# Mutating a nanobody against a YlxR family protein

The target is a YlxR family protein from the Terrabacteria group, possibly just one domain of it.

Target sequence: MTRKKHKPQRTCIVCRETQDKRALIRVVRTPEGRIIIDPTGKANGRGAYLCHQQSCWQKGLQKKLLANALKITPSAEDVVALQEYLDTKLAEV

Starting nanobody: QVQLVESGGGLVQAGGTLKLSCAASGSTSGIVSMAWYRQAPGKQRELVASITSSGRTFYADSVKGRFTISKDNAENTLYLRMNSLKPEDTAVYYCKALESSGYNFEYYWGQGTQVTVSS

Backbone model:
Amino acid sequence: MTRKKHKPQRTCIVCRETQDKRALIRVVRTPEGRIIIDPTGKANGRGAYLCHQQSCWQKGLQKKLLANALKITPSAEDVVALQEYLDTKLAEV
Amino acid sequence: QVQLVESGGGLVQAGGTLKLSCAASGSTSGIVSMAWYRQAPGKQRELVASITSSGRTFYADSVKGRFTISKDNAENTLYLRMNSLKPEDTAVYYCKALESSGYNFEYYWGQGTQVTVSS
């Protein structure tokens, strides 16, 4: 396969499906220890990827999969902010 | 386990006001935020407003300036005061609570209360 030449691919931490990374939602742990949505893919830090399916968002935020992938326990404030973004920005897509 | 019970819905004329309540009971000490969502027939459930345990509020653009979310911590009751209601606000309104317990994040939903705004 020629993946390295044309399209970087990533795997959703919940459903384990592999897709073009531009088709996934990147969530990043910043160097300051915050967890944020990274729409551009350029934010510094450890990243994890989720499908645009609502079941993947909810399972990732409600279970320790996100914490394990980013190696930090999400704060309640960060989880609420992620949920607000997902429920207002991506629900339209 | 958390139980949520909404009340205060009903039929109101456009321009009117309603106040929704959501009583939380059970193991409420782990609740870190509460929110109101709404779902009109044939549409996706959408976030209306939320409030964190620290008091930070968020409002969807469609309701900003008209709706006010608040919480009575002593009564474990979430409120939504809805002013200047429009027919587009017609929906079932749901209360949601986010519980954080160590590594677990759990979401709880109420049964919903119908709001109908007539023109």

Numbering runs sequentially along each chain, without an antibody numbering scheme. Every structure and outcome here comes from computer prediction, not from a lab measurement.

The nanobody starts against a helical stretch of the target. Its framework residues Y37 and L47 meet target D87, while S50, R56 and F58 of CDR2 gather around target E84. V32 of CDR1 touches target A76, and CDR3 extends the interface with three aromatics, Y103, F105 and Y107. Each variant mutates the best design so far and is compared with it.

## S50→F, Y103→F and E106→Q

Binder S50 hydrogen-bonds to target E84, Y103 rests against target K64 and T73, and E106 has no consistent contact. Together, the mutations are predicted to be highly damaging, leaving no reliable pose. Phenylalanine at 50 may crowd E84, but its effect can't be separated from the others.

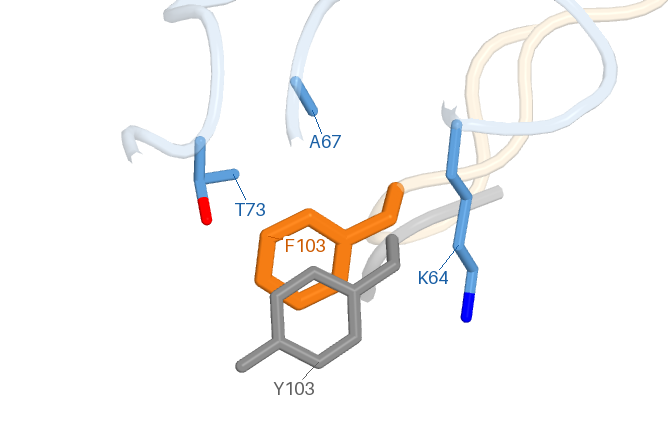
Y103→F near target K64, A67 and T73, with the old side chain gray, the new one orange and target residues blue. These views use one predicted model apiece and draw its polar contacts as dashes; the text follows the consensus of the predictions, so the two can differ.

## F105→L and Y107→H

In CDR3, F105 lies against target P74 and V79, while Y107 touches target Q62 and hydrogen-bonds to Q83. The calculation disfavors this pair and cannot place the binder with confidence. Both replacements are smaller, so they may cover the surface less well.

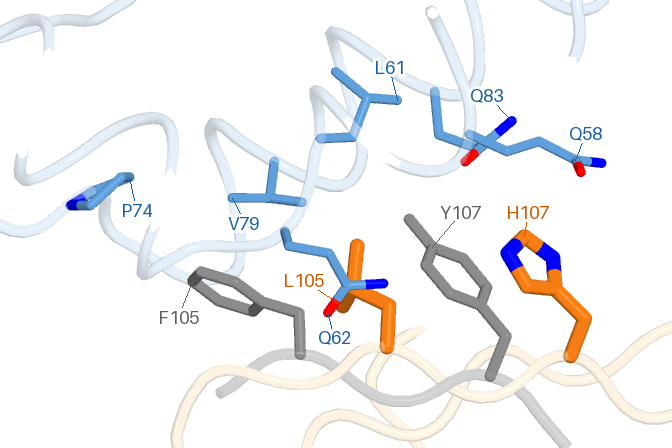
F105→L and Y107→H with target Q62, P74, V79 and Q83.

## S33→R, T52→K and Y103→Q

S33 in CDR1 and T52 in CDR2 each graze target V80, and Y103 leans on target K64 and T73. This variant is strongly disfavored, and its pose is uncertain. Two long, charged side chains would plausibly make poor neighbors for a hydrophobic valine.

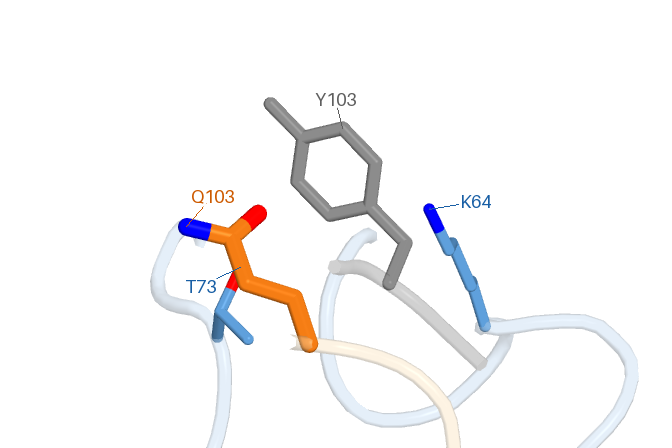
Y103→Q beside target K64 and T73.

## R56→I and Y107→Q

Binder R56 forms a salt bridge with target E84, and Y107 contacts target Q62 and Q83. Replacing both is predicted to be very damaging. No dependable pose emerges, perhaps because isoleucine cannot pair with a carboxylate, or because glutamine lacks tyrosine's broad ring.

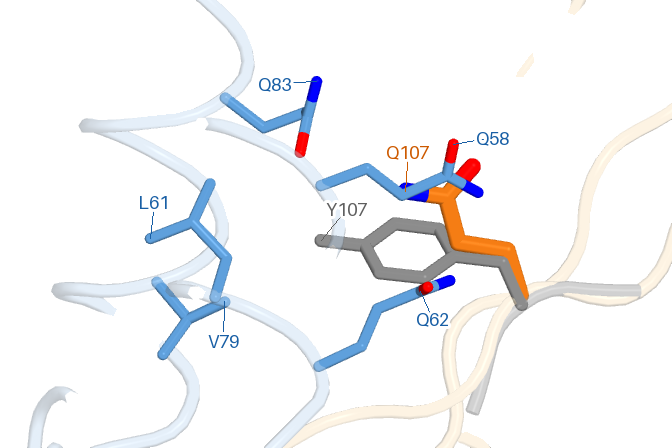
Y107→Q laid onto the earlier design's pose, near target L61, Q62 and Q83.

## S50→T and Y107→R

These mutations alter two of the binder's hydrogen bonders: S50, paired with target E84, and Y107, paired with target Q83. The calculation strongly disfavors the result and leaves the placement unresolved. Threonine keeps a hydroxyl, so the larger chemical change at 107 is the likelier cause, though that is unproven.

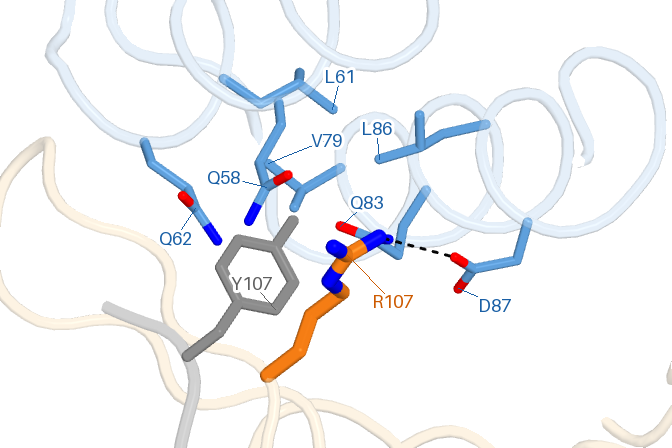
Y107→R among target Q62, Q83 and D87.

## S100→D and Y103→D

Both positions are in CDR3, where S100 has no steady partner and Y103 sits against target K64 and T73. The pair is predicted to be advantageous and becomes the best design so far.

D100 forms a salt bridge with target K63, which D103 only brushes. Binder G102 gains a backbone hydrogen bond to K63, and F105 now rests against it too. Binder K96 gains a hydrogen bond to target Q83, while Y107 loses its contact with Q62. Negative charge probably suits this lysine-rich patch, though neither aspartate is tested alone.

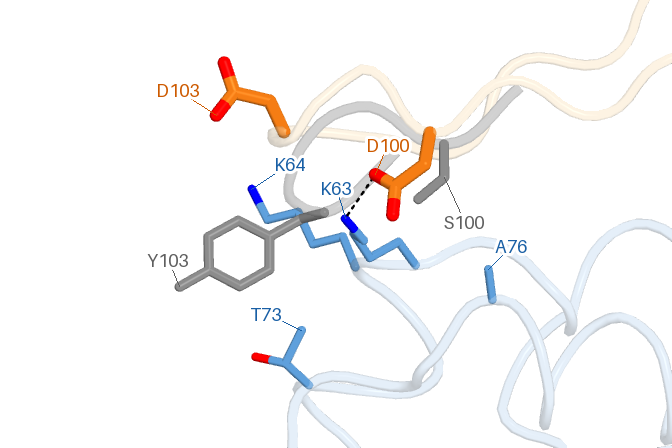
Y103→D and S100→D with target K63, K64, T73 and A76.

## R56→N and F105→G

Binder R56 now makes salt bridges to target E77 and E84, and F105 covers target K63, P74, A76 and V79. The predicted damage from these mutations is severe, with no trustworthy pose. Removing a charge pair and an entire hydrophobic side chain likely weakens two parts of the interface at once.

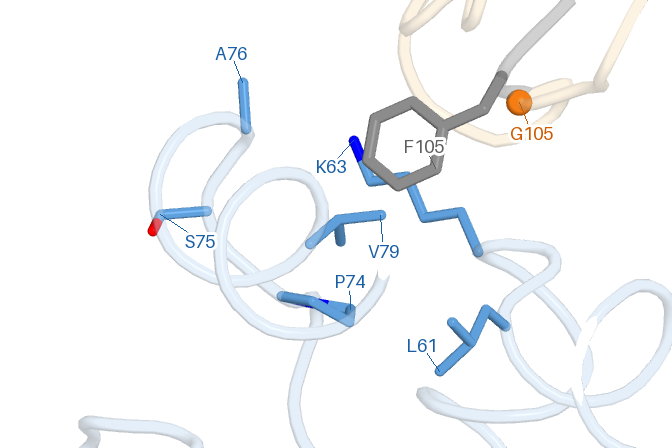
F105→G near target K63, P74, A76 and V79.

## L98→F and G102→N

In CDR3, L98 only skims target V80 and Q83, and G102 makes a backbone hydrogen bond to target K63. The calculation favors this variant, so both mutations carry forward.

F98 settles against target A76, V79 and V80, suggesting that the larger ring fills a hydrophobic patch leucine hardly reaches. N102 touches K63 only lightly, but binder S101 picks up a backbone hydrogen bond to it, and D100 gains contact with A76. The bond between binder S50 and target E84 disappears, so it seems dispensable.

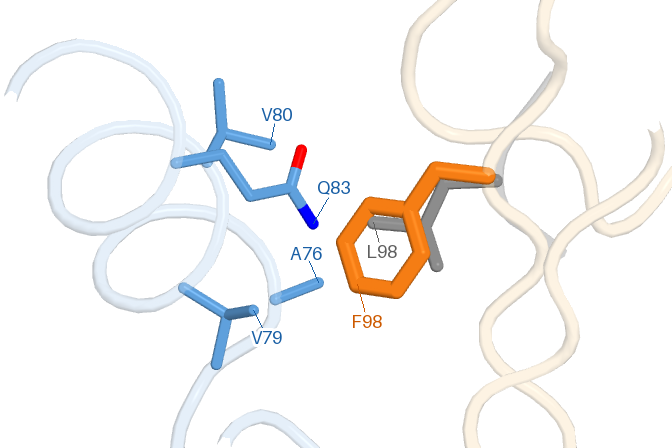
L98→F beside target A76, V79, V80 and Q83.

## V32→Y and S33→P

In CDR1, V32 contacts target A76 and S33 just reaches target V80. This combination is predicted to be highly damaging.

P33 fits against A76 and V80, but Y32 finds no lasting partner. Binder T52 meets target E77, and S50 regains its bond to E84. Meanwhile, the framework loses Y37's packing against target D87 and the backbone hydrogen bonds from R45 to target Q54 and from L47 to D87. The binder appears to shift at the framework's expense.

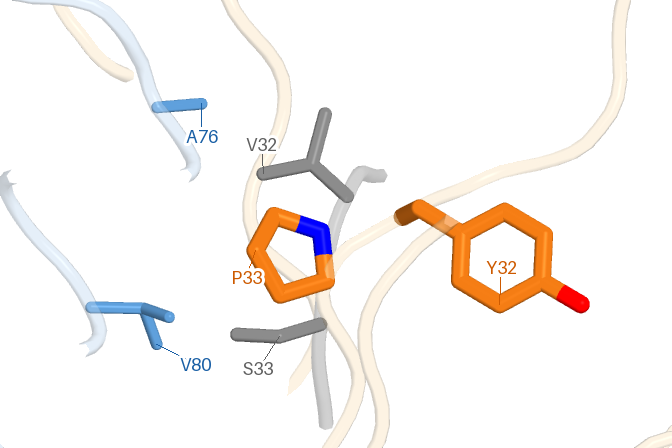
S33→P and V32→Y with target A76 and V80.

## T28→I, E99→R and S101→N

T28 in CDR1 and E99 in CDR3 have no consistent target contact, while S101 makes a backbone hydrogen bond to target K63. The trio is predicted to be advantageous and becomes the best design so far.

None of the new residues touches the target steadily, and the backbone bond to K63 passes to binder N102. The contacts don't explain the gain.

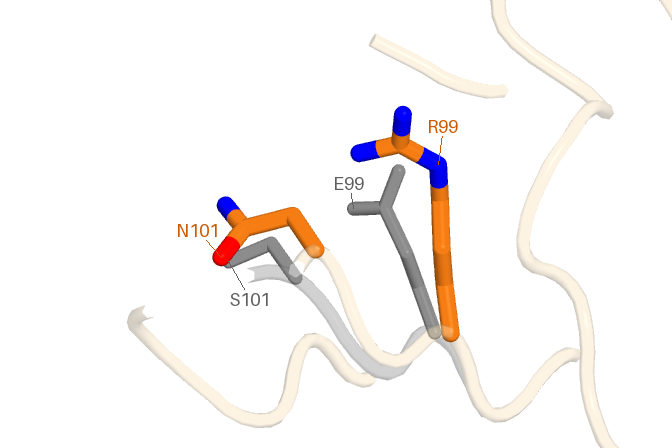
S101→N and E99→R, with no target residue close enough to be drawn.

## F58→Q and N104→G

F58 in CDR2 lies across target E84 and T88, and N104 in CDR3 brushes target K63 and K64. These mutations are heavily disfavored by the calculation, which finds no convincing pose. Glutamine may be a poor substitute for a flat ring against the helix, and glycine could also loosen CDR3.

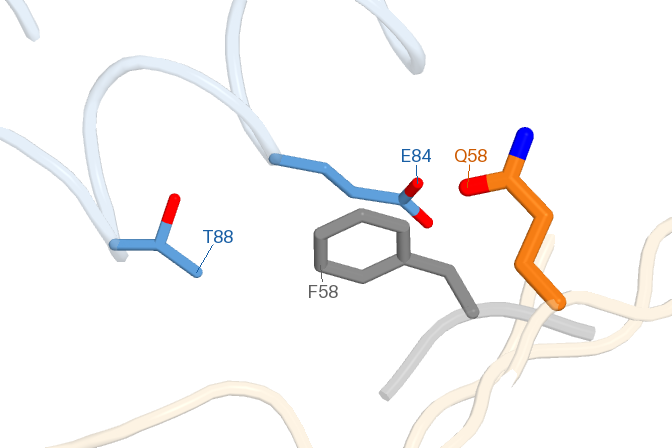
F58→Q beside target E84 and T88.

## S33→I, D103→E and F105→E

Binder S33 has slight contact with target V80, as D103 does with target K63 and K64. F105 spans target K63, P74, A76 and V79. Changing all three is predicted to be severely damaging, and the binder's position becomes uncertain. Despite the nearby lysine, glutamate at 105 would face a mostly nonpolar surface, a plausible source of the penalty.

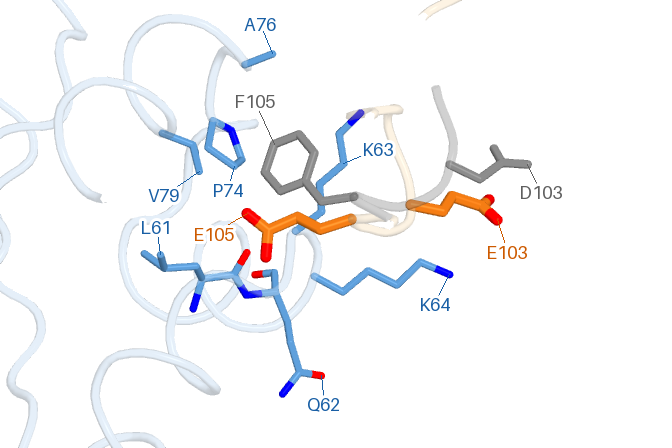
F105→E and D103→E laid onto the earlier design's pose, near target K63, K64, P74 and V79.

## K96→A and D103→L

In CDR3, K96 hydrogen-bonds to target Q83 and D103 grazes target K63 and K64. The calculation strongly disfavors this variant.

A96 has no steady contact, while L103 rests against target K64 and T73, as the original tyrosine did. Binder S33, S50 and S54 gain contacts with target V80, E84 and E77, respectively. However, framework Q44 and R45 let go of target Q54, and L47 loses its backbone bond to D87. The new contacts apparently cannot offset these losses.

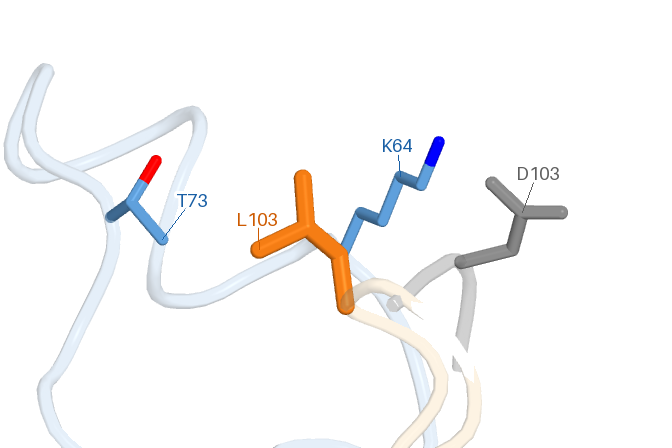
D103→L near target K64 and T73, with the old binder laid onto the new pose.

## R56→Y, F98→L and N104→E

Binder R56 pairs with target E84, F98 covers target A76, V79 and V80, and N104 lightly touches target K63 and K64. This set is predicted to be damaging.

E104 lies against target Q62 and K63 and hydrogen-bonds to the backbone of K63 and K64. But Y56 and L98 make only glancing contacts, and binder D61 loses a salt bridge to target K89. Leucine's loose fit supports a role for the ring at 98, although the lost charge pairs could matter as much.

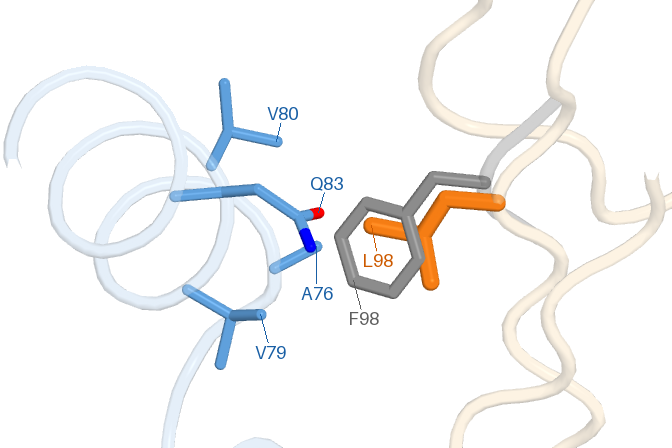
F98→L with target A76, V79, V80 and Q83.

## F58→I and F105→W

Binder F58 rests on target E84 and T88, and F105 on target K63, P74, A76 and V79. The two substitutions are strongly disfavored.

I58 keeps E84 but loses T88. W105 gives up A76 and spreads onto target L61, Q62 and L66. Binder S33 and S50 gain contacts with target V80 and E84, yet L47 loses E84 and its backbone bond to D87, and binder D61 parts from target K89. Either mutation might be nudging the framework out of place.

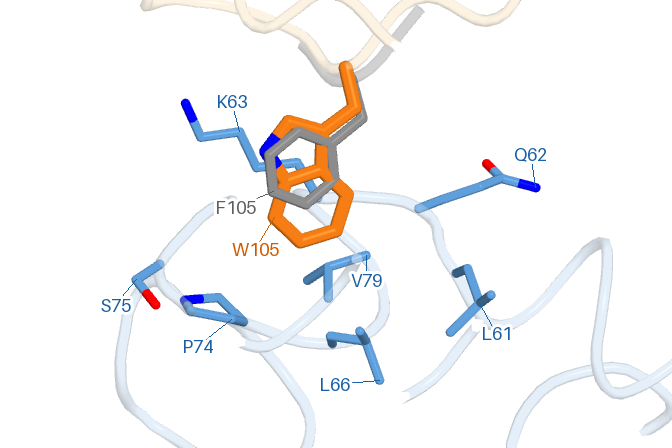
F105→W among target L61, Q62, K63, L66, P74 and V79.

## F58→H and D100→W

Binder F58 contacts target E84 and T88, and D100 holds the salt bridge to target K63. The calculation predicts heavy damage and gives no credible pose. Tryptophan cannot supply the charge pair, and histidine is smaller and more polar than phenylalanine, so both may contribute.

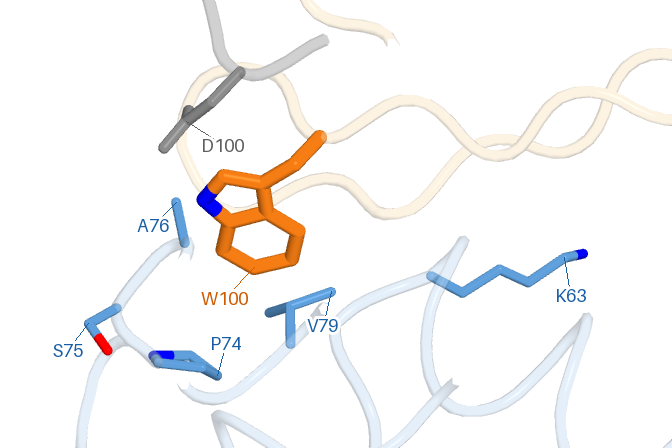
D100→W near target K63, P74, A76 and V79.

## The resulting design

The best design overall carries T28→I, L98→F, E99→R, S100→D, S101→N, G102→N and Y103→D. The calculation favors it strongly over the start and is confident in its interface.

Final sequence: QVQLVESGGGLVQAGGTLKLSCAASGSISGIVSMAWYRQAPGKQRELVASITSSGRTFYADSVKGRFTISKDNAENTLYLRMNSLKPEDTAVYYCKAFRDNNDNFEYYWGQGTQVTVSS

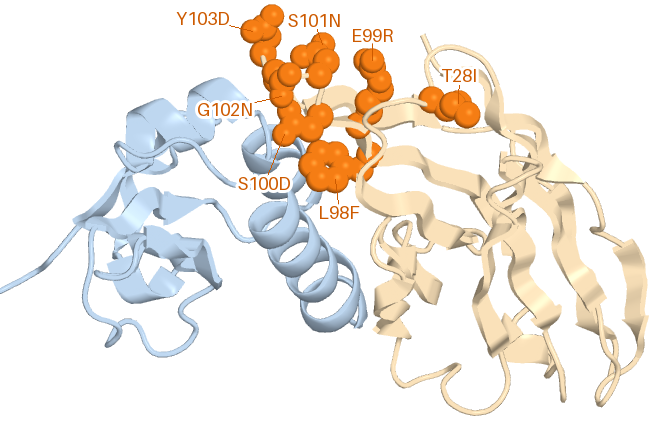
The final complex, with the target pale blue, the binder pale orange and side chains that differ from the start as orange spheres.

## What this target wants

Because mutations come in groups, these preferences are inferences. The predictions favor phenylalanine at binder positions 98 and 105, covering the nonpolar patch of target P74, A76, V79 and V80, with V32 alongside. Near target K63, they favor aspartate at 100 and 103 and a backbone hydrogen bond from CDR3. Binder K96 supplies a hydrogen bond to target Q83, and Y107 one to the backbone of target L61.

Around target E84 and T88, they favor a positive charge at binder R56 and a nonpolar ring at F58. The framework completes the interface: Y37 and L47 hold target D87, Q44 and R45 meet target Q54, and D61 pairs with target K89.

Every variant that replaces S33, R56, F58, F105 or Y107 is disfavored. The predictions also argue against trading framework contacts for extra ones in the CDRs, so a bulkier side chain is most promising where it fills a gap and leaves the rest of the binder in place.